Engineer: The target is a stress-response A/B barrel domain-containing protein from leotiomyceta: MSIITHIVLFQFKADASPEAVKDVCTRMLALRENCLHPTSQKPYILTSSGGVDNSIEGIQNGITHAFVVKFASTEDRDYYVNKDPAHRTFVQSLDGVIEKAQVVDFTGGVF

The starting nanobody is: DVQLVESGGGLVQAGGSLRLSCAASGFTFDDYLYQWGRQAPGKGREWVSGISLDGKVKAYASSVKGRFTISRDNAKNTLYLQMNNLKPEDTALYYCARYDYGERTGGENYWGQGTQVTVSS

Modelled complex:
Amino acid sequence: MSIITHIVLFQFKADASPEAVKDVCTRMLALRENCLHPTSQKPYILTSSGGVDNSIEGIQNGITHAFVVKFASTEDRDYYVNKDPAHRTFVQSLDGVIEKAQVVDFTGGVF
Amino acid sequence: DVQLVESGGGLVQAGGSLRLSCAASGFTFDDYLYQWGRQAPGKGREWVSGISLDGKVKAYASSVKGRFTISRDNAKNTLYLQMNNLKPEDTALYYCARYDYGERTGGENYWGQGTQVTVSS
Repeated sequence: MSIITHIVLFQFKADASPEAVKDVCTRMLALRENCLHPTSQKPYILTSSGGVDNSIEGIQNGITHAFVVKFASTEDRDYYVNKDPAHRTFVQSLDGVIEKAQVVDFTGGVF
Repeated sequence: DVQLVESGGGLVQAGGSLRLSCAASGFTFDDYLYQWGRQAPGKGREWVSGISLDGKVKAYASSVKGRFTISRDNAKNTLYLQMNNLKPEDTALYYCARYDYGERTGGENYWGQGTQVTVSS
């Protein structure tokens, strides 16, 4: 079983209010508690963290916030992305707030 | 024809309550995710609440959590938003949306025309 690291990068729209941005970020992090395994009905996200970009290179290409989510398996990551109703509801809610999103997943040490 | 028609808006005093309805027609209501959004003057549209296909997962913006309740009645093809303890900052045009999840483009919301809610102090 290999840990999957799931990286989510958001560019919030320039006219999104600070309150709307904070709300999305809060709900993104809350997915750790709210996404439940279909069989056990218990949380299955191992870790979740994120924050506003504070890089100094100037090459973030409009990305404003980043999140890192870890899963115990590809099966858990696939359920999260494809089926999880809490995640699906969260994704629907991004319309009108997010300019763009980018996702990169990896298994540690696999190049 | 796909239609979403919002109703139930109006003028209400701060602390009051309203129930918004979103009547759906032209498609199988049960097959979709739904959400409410709102747009206050001079602001962009903001998300308010969403509900899963089976109604078991409900989510709320932090500004409305504990005061608003989303629900769906599949027999009536209708989405609801119960709004309690209304505040002047809740004043906005409220829209419902159907979400086409699973599409190649990552899904898209179909929005209604909106119903106005005005909360006076």

Where do they meet?

Analyst: Mainly along the target's helical stretch from Val81 to Leu94. The site also takes in Asp95, helical Asp23 and Arg27, and strand residues Val8, Phe10, Ala101 and Val103. Numbering is sequential along each chain and follows no antibody scheme. All structures and outcomes here are computed, with no experimental measurement behind them.

Engineer: With the starting design as the reference, what does Q35Y in CDR1 do?

Analyst: It ranks far lower. Binder Gln35 rests against target Gln92 and hydrogen-bonds to the backbone of Gln92 and Ser93. With tyrosine, no reliable binding geometry emerges, perhaps because the ring fits poorly where the slimmer amide sits.

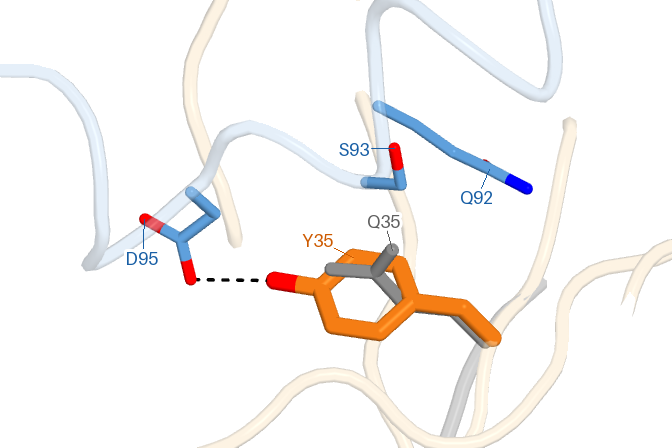
Q35Y beside target Gln92, Ser93 and Asp95, with the old side chain gray, the new one orange and target residues blue. These views use one predicted model apiece and draw its polar contacts as dashes; the text goes by what most predictions agree on, which may be fewer bonds.

Engineer: What about S52L in CDR2, with A97L and Y101T in CDR3?

Analyst: The modelled interaction gets much weaker, and the binder's placement becomes uncertain. In the reference, binder Tyr101 lies against target Arg88, while Ser52 grazes target Pro85 and Thr89, and Ala97 grazes target Gln92. Either the lost ring or the added bulk could be responsible.

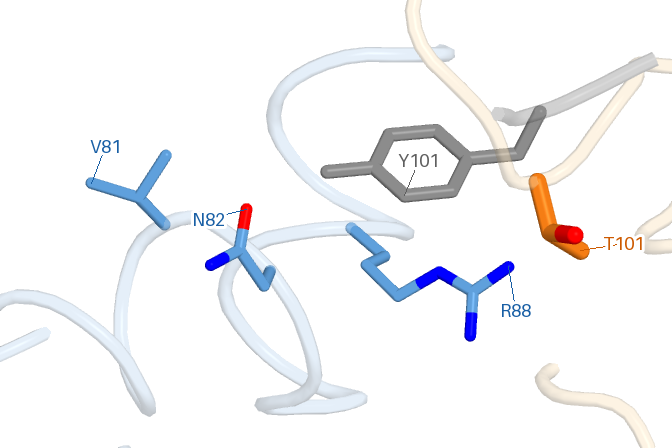
Y101T laid onto the earlier pose, near target Val81, Asn82 and Arg88.

Engineer: And L33D in CDR1?

Analyst: It ranks higher and becomes the reference. Binder Leu33 only leans on target Arg88, whereas aspartate forms a salt bridge with it. Pairing the charges appears to outweigh the loss of binder Gln35's hydrogen bonds to the target backbone.

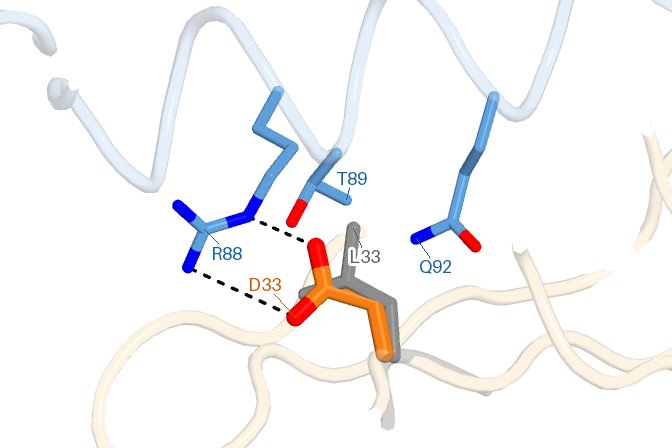
L33D with target Arg88, Thr89 and Gln92.

Engineer: How does Y99N in CDR3 fare?

Analyst: It is predicted to destabilize the complex. Asparagine keeps the tyrosine's contact with target Gln92 and adds a hydrogen bond to it. However, binder Gln35 stops packing against Gln92, and binder Tyr101 loses its hydrogen bond to the backbone of target Val81. The local gain seems too small to cover those losses.

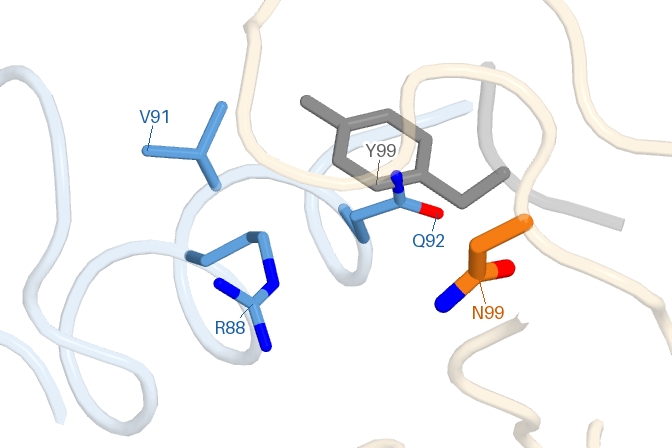
Y99N with target Arg88, Val91 and Gln92.

Engineer: What happens with D33R?

Analyst: The design ranks far lower, with no dependable pose. Binder Asp33's salt bridge is removed, and arginine would put a positive charge beside target Arg88. Repulsion is a likely cause.

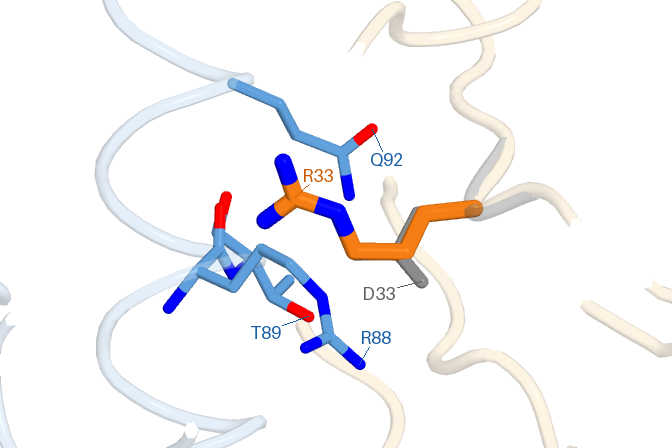
D33R laid onto the earlier pose, near target Arg88, Thr89 and Gln92.

Engineer: And I51A in CDR2?

Analyst: The modelled interaction gets weaker. Binder Ile51 only brushes target Thr89 and Gln92, and alanine still brushes Thr89. Binder Ser62 even gains a hydrogen bond to target Asp23, so the contacts do not explain the drop.

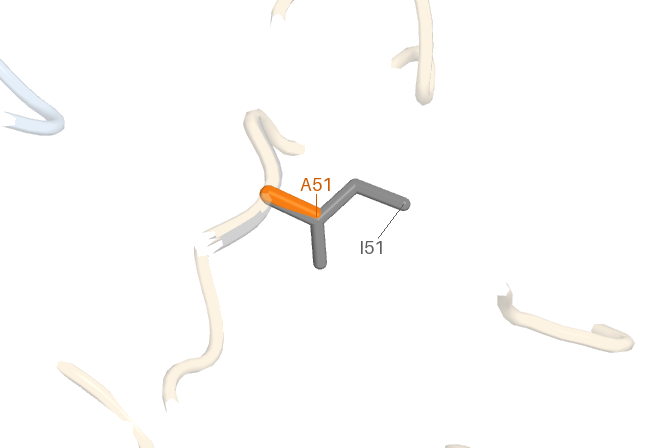
I51A, with no target residue close enough to be drawn.

Engineer: What does N109D do in CDR3?

Analyst: It is predicted to destabilize the complex greatly, leaving no convincing arrangement. Binder Asn109 hydrogen-bonds to target Asp95 and the backbone of target Gln92. Aspartate has nearly the same shape, but it lacks the amide's hydrogen-bond donor and probably repels Asp95.

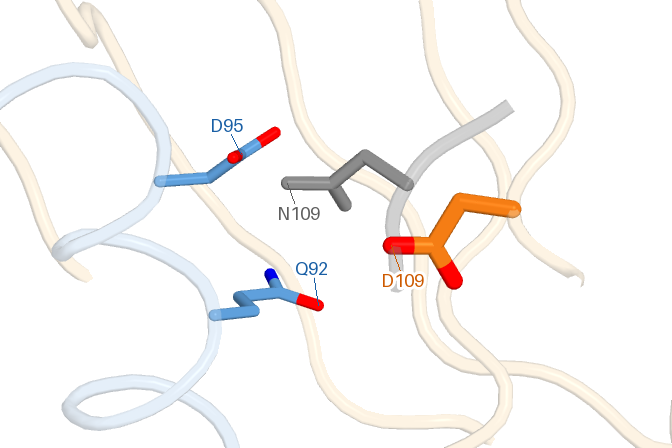
N109D with target Gln92 and Asp95.

Engineer: How about Y99E?

Analyst: It ranks far below the reference, and the binder cannot be placed with confidence. Binder Tyr99 offers target Gln92 a broad ring to rest against. A flexible, charged glutamate is probably a poor substitute, and is costly to shield from water.

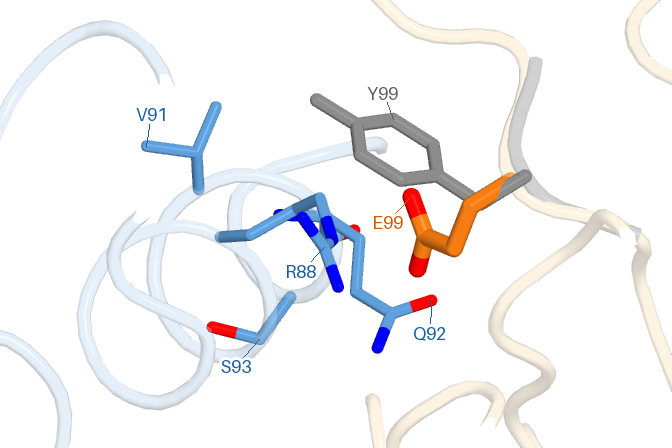
Y99E laid onto the earlier pose, near target Arg88, Val91, Gln92 and Ser93.

Engineer: The next round combines G50A in CDR2 with Y101R and E103Y in CDR3.

Analyst: The modelled interaction gets far weaker, with no trustworthy pose. In the reference, binder Gly50 skims target Thr89 and Gln92. Binder Tyr101 bonds to the backbone of target Val81 and lies against Arg88, while binder Glu103 touches target Asn82 and forms a salt bridge with Lys83. A more positive loop may suit this basic patch poorly, but the edits are not separated.

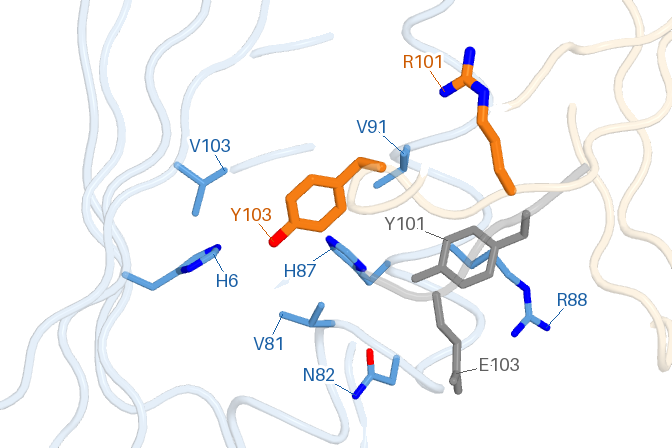
E103Y and Y101R laid onto the earlier pose, with target residues including Val81, Asn82, His87 and Arg88.

Engineer: What about G50N, S52K and A59L, all in CDR2?

Analyst: Together they rank far lower and give no settled geometry. All three original binder residues are small and lightly touch target Thr89. Enlarging them at once may crowd the helix, though no single edit can be blamed.

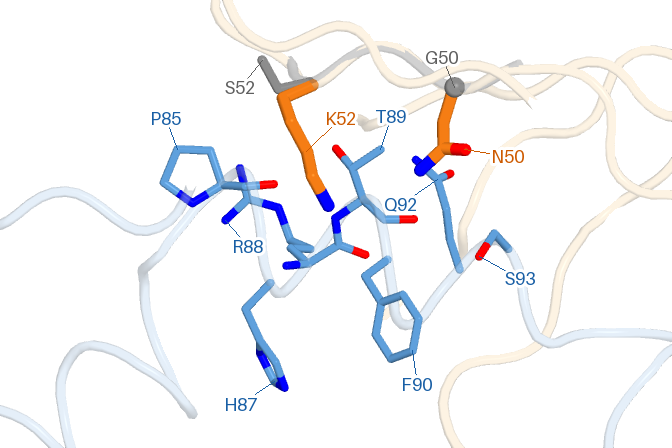
S52K and G50N laid onto the earlier pose, with target residues including Pro85, Thr89 and Gln92.

Engineer: And D33N and Y34S in CDR1, with G50L?

Analyst: This set is predicted to destabilize the complex severely, and its pose is unresolved. Binder Asn33 lacks the charge that pairs with target Arg88. Serine removes the ring of binder Tyr34, a residue in marginal contact with target Gln92, and leucine adds bulk near target Thr89. Any of these could contribute.

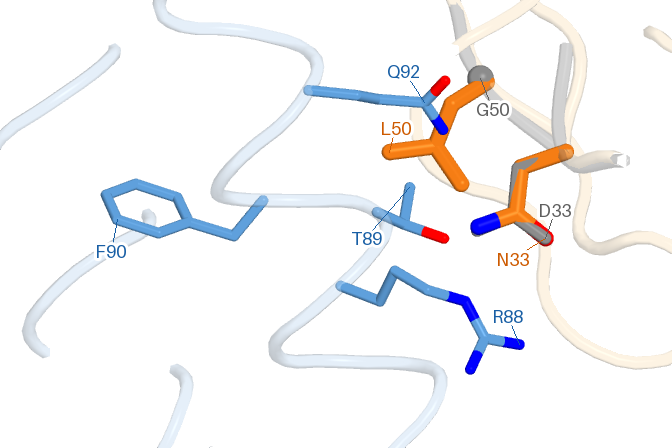
D33N and G50L laid onto the earlier pose, near target Arg88, Thr89, Phe90 and Gln92.

Engineer: What about D30S in CDR1, with E103G and R104L in CDR3?

Analyst: The modelled interaction gets much stronger, and all three edits enter the reference. Binder Arg104 has no steady target contact, but Leu104 settles against target Val91 and Ala101. Binder Gly103 gives up the contacts with target Asn82 and Lys83 and just grazes Val91, while binder position 30 has no lasting contact either way. Elsewhere, binder Trp47 gains a hydrogen bond to target Gln92, and binder Tyr101 gains packing against target Asn82 and Val91. Glycine may let the loop bring leucine onto a hydrophobic patch, but the credit belongs to the set.

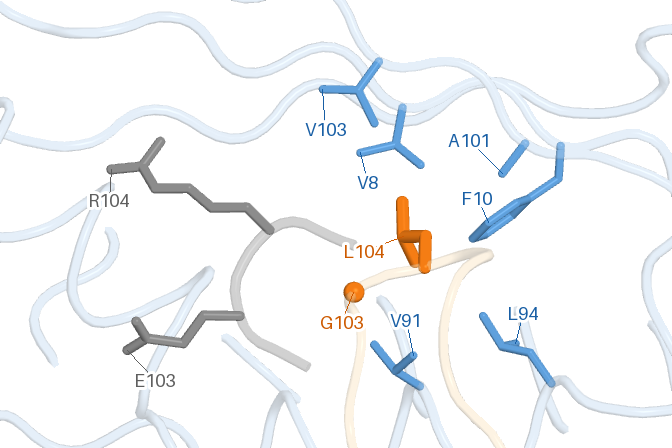
R104L and E103G, with the old binder laid onto the new pose, near target residues including Phe10, Val91 and Ala101.

Engineer: What does S52L do alone?

Analyst: It ranks far lower. Leucine turns serine's light touch on target Pro85 and Thr89 into real packing, and binder Ser62 gains a hydrogen bond to target Asp23. Yet binder Trp47 loses its bond to target Gln92, and binder Val57 and Tyr101 lose their packing against target Ala86 and Asn82, respectively. The leucine may wedge the surfaces out of alignment.

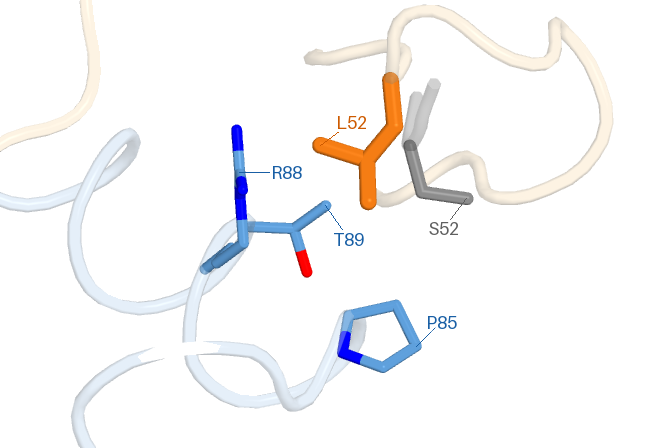
S52L with target Pro85, Arg88 and Thr89.

Engineer: And Y99F?

Analyst: That weakens the modelled interaction. Phenylalanine keeps the contact with target Gln92 and adds Val91, and binder Ser62 again gains a bond to target Asp23, but binder Gln35 no longer rests on Gln92. The tyrosine hydroxyl seems to matter, although no direct hydrogen bond to the target shows why.

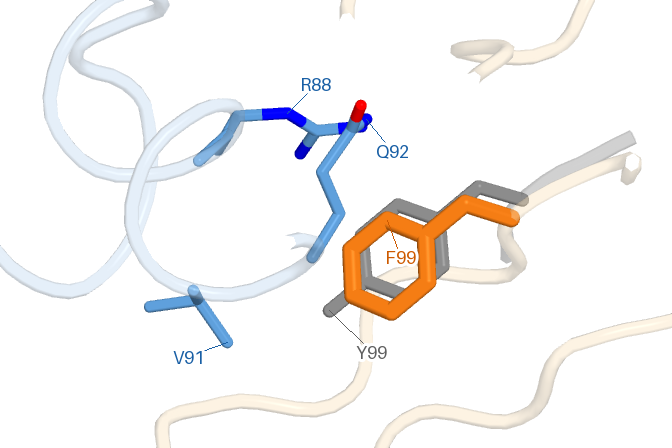
Y99F with target Arg88, Val91 and Gln92.

Engineer: How does S52D fare?

Analyst: It is predicted to stabilize the complex and is carried into the reference. Binder Asp52 makes fuller contact with target Pro85 than serine does, without the losses seen with leucine. A compact polar group may fit better here, and its charge may suit nearby target Arg88, though no salt bridge appears.

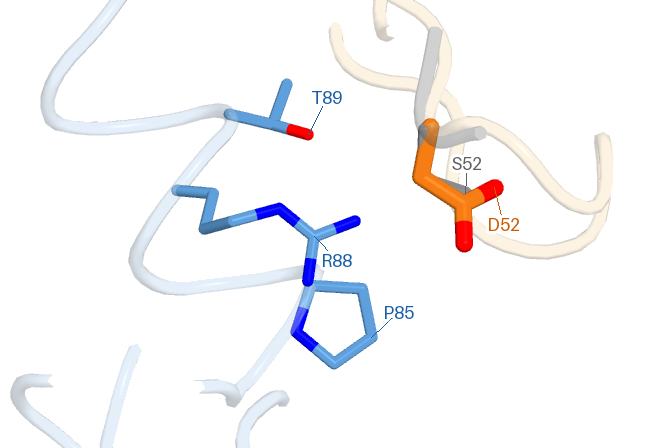
S52D with target Pro85, Arg88 and Thr89.

Engineer: What comes of D33Y, Q35Y and D52T together?

Analyst: They rank far lower. Binder Tyr33 lies against target Pro85 and Arg88 in place of the salt bridge. Binder Tyr35 and Thr52 keep the contacts with target Gln92 and Pro85, respectively, and binder Tyr99 picks up target Val91. Binder Tyr101, however, loses its packing against target Asn82 and a hydrogen bond to His87. The missing charge pair is a plausible cause, but Q35Y alone also ranks far lower in the starting design.

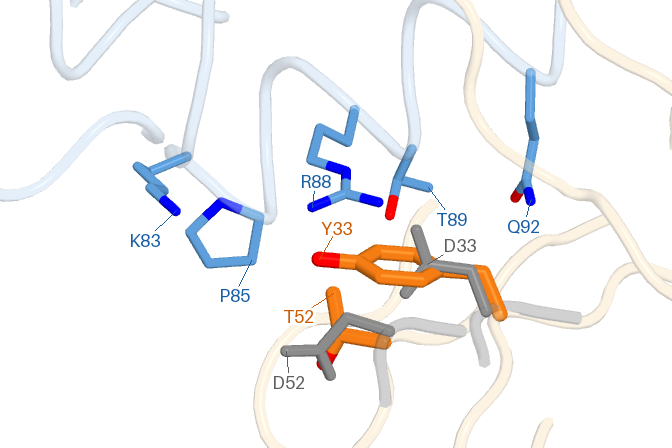
D33Y and D52T with target Lys83, Pro85, Arg88, Thr89 and Gln92.

Engineer: And Y34T?

Analyst: The ranking is essentially unchanged, and the reference keeps Tyr34. Both residues hydrogen-bond to target Gln92 through the binder's backbone, which probably explains why the swap is tolerated.

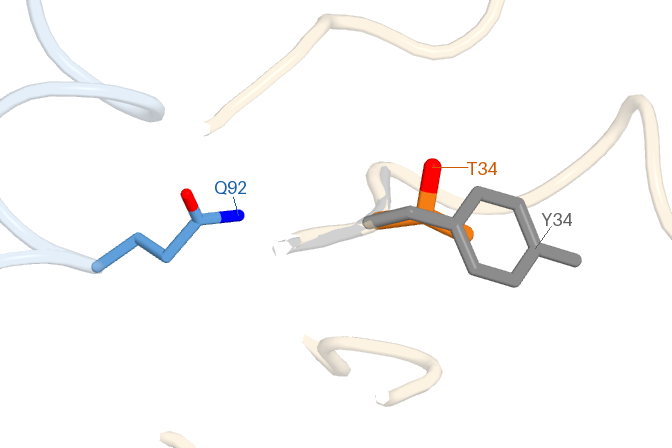
Y34T with target Gln92.

Engineer: What about D33Y, Y34M and Y99F?

Analyst: The modelled interaction gets much weaker. Binder Tyr33 trades the salt bridge for packing against target Arg88 and Gln92 and a hydrogen bond to the backbone of Lys83. Binder Met34 keeps the backbone bond, Phe99 adds contact with target Arg88 and Val91, and binder Gln35 gains a bond to target Gln92. Meanwhile, binder Trp47 loses its contact with target Arg27 and its bond to Gln92, and binder Asp52 stops packing against target Pro85. The new contacts apparently fail to replace the old, though each edit's share is unknown.

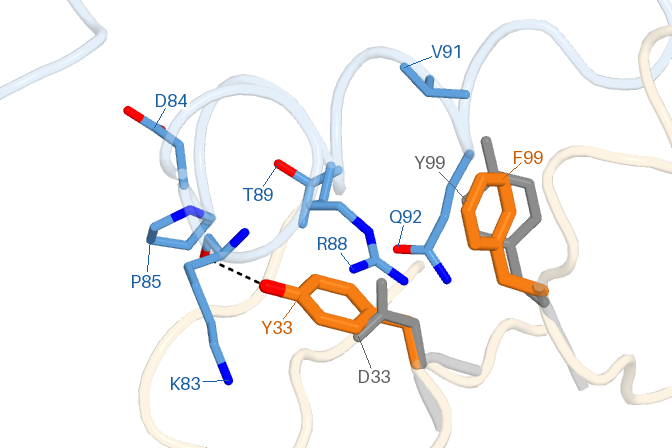
D33Y and Y99F, with the old binder laid onto the new pose, near target residues including Lys83, Arg88, Val91 and Gln92.

Engineer: Which design ranks highest overall?

Analyst: The one carrying D30S, L33D, S52D, E103G and R104L. It ranks far above the start and has a confidently predicted interface: DVQLVESGGGLVQAGGSLRLSCAASGFTFSDYDYQWGRQAPGKGREWVSGIDLDGKVKAYASSVKGRFTISRDNAKNTLYLQMNNLKPEDTALYYCARYDYGGLTGGENYWGQGTQVTVSS

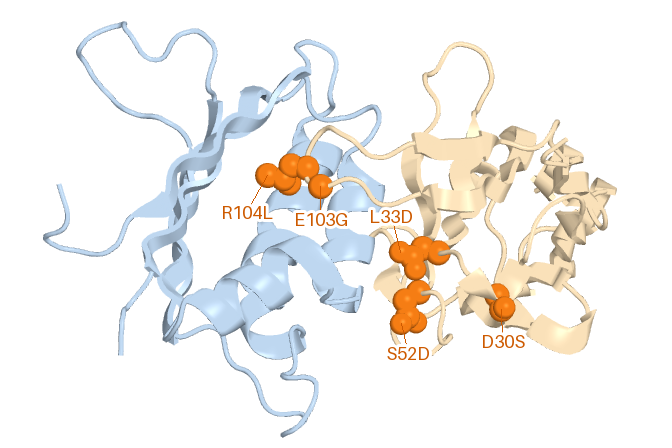
The whole final complex, with the target pale blue, the binder pale orange and side chains that differ from the start as orange spheres.

Engineer: So what does this target want from a binder?

Analyst: The predictions favor a negative charge at binder position 33, facing target Arg88, and aspartate over serine or leucine at 52, against target Pro85. Around target Gln92, they favor keeping binder Gln35 and Tyr99, alongside Trp47 and the backbone of position 34, where tyrosine or threonine serves. Binder Asn109 supplies a neutral hydrogen-bond donor for target Asp95.

In the highest-ranked design, binder Tyr101 reaches across the helical stretch from target Val81 to Val91, and hydrophobic Leu104, next to Gly103, covers target Phe10, Val91 and Ala101. Support for those three binder residues comes only from combined edits.

The predictions disfavor arginine at binder position 33, acidic residues at 99 or 109, tyrosine at 35, and trimming Ile51 to alanine. Combinations that enlarge Gly50 or remove Asp33 also rank far lower. Above all, they argue against adding a contact at one position without checking what the rest of the interface loses.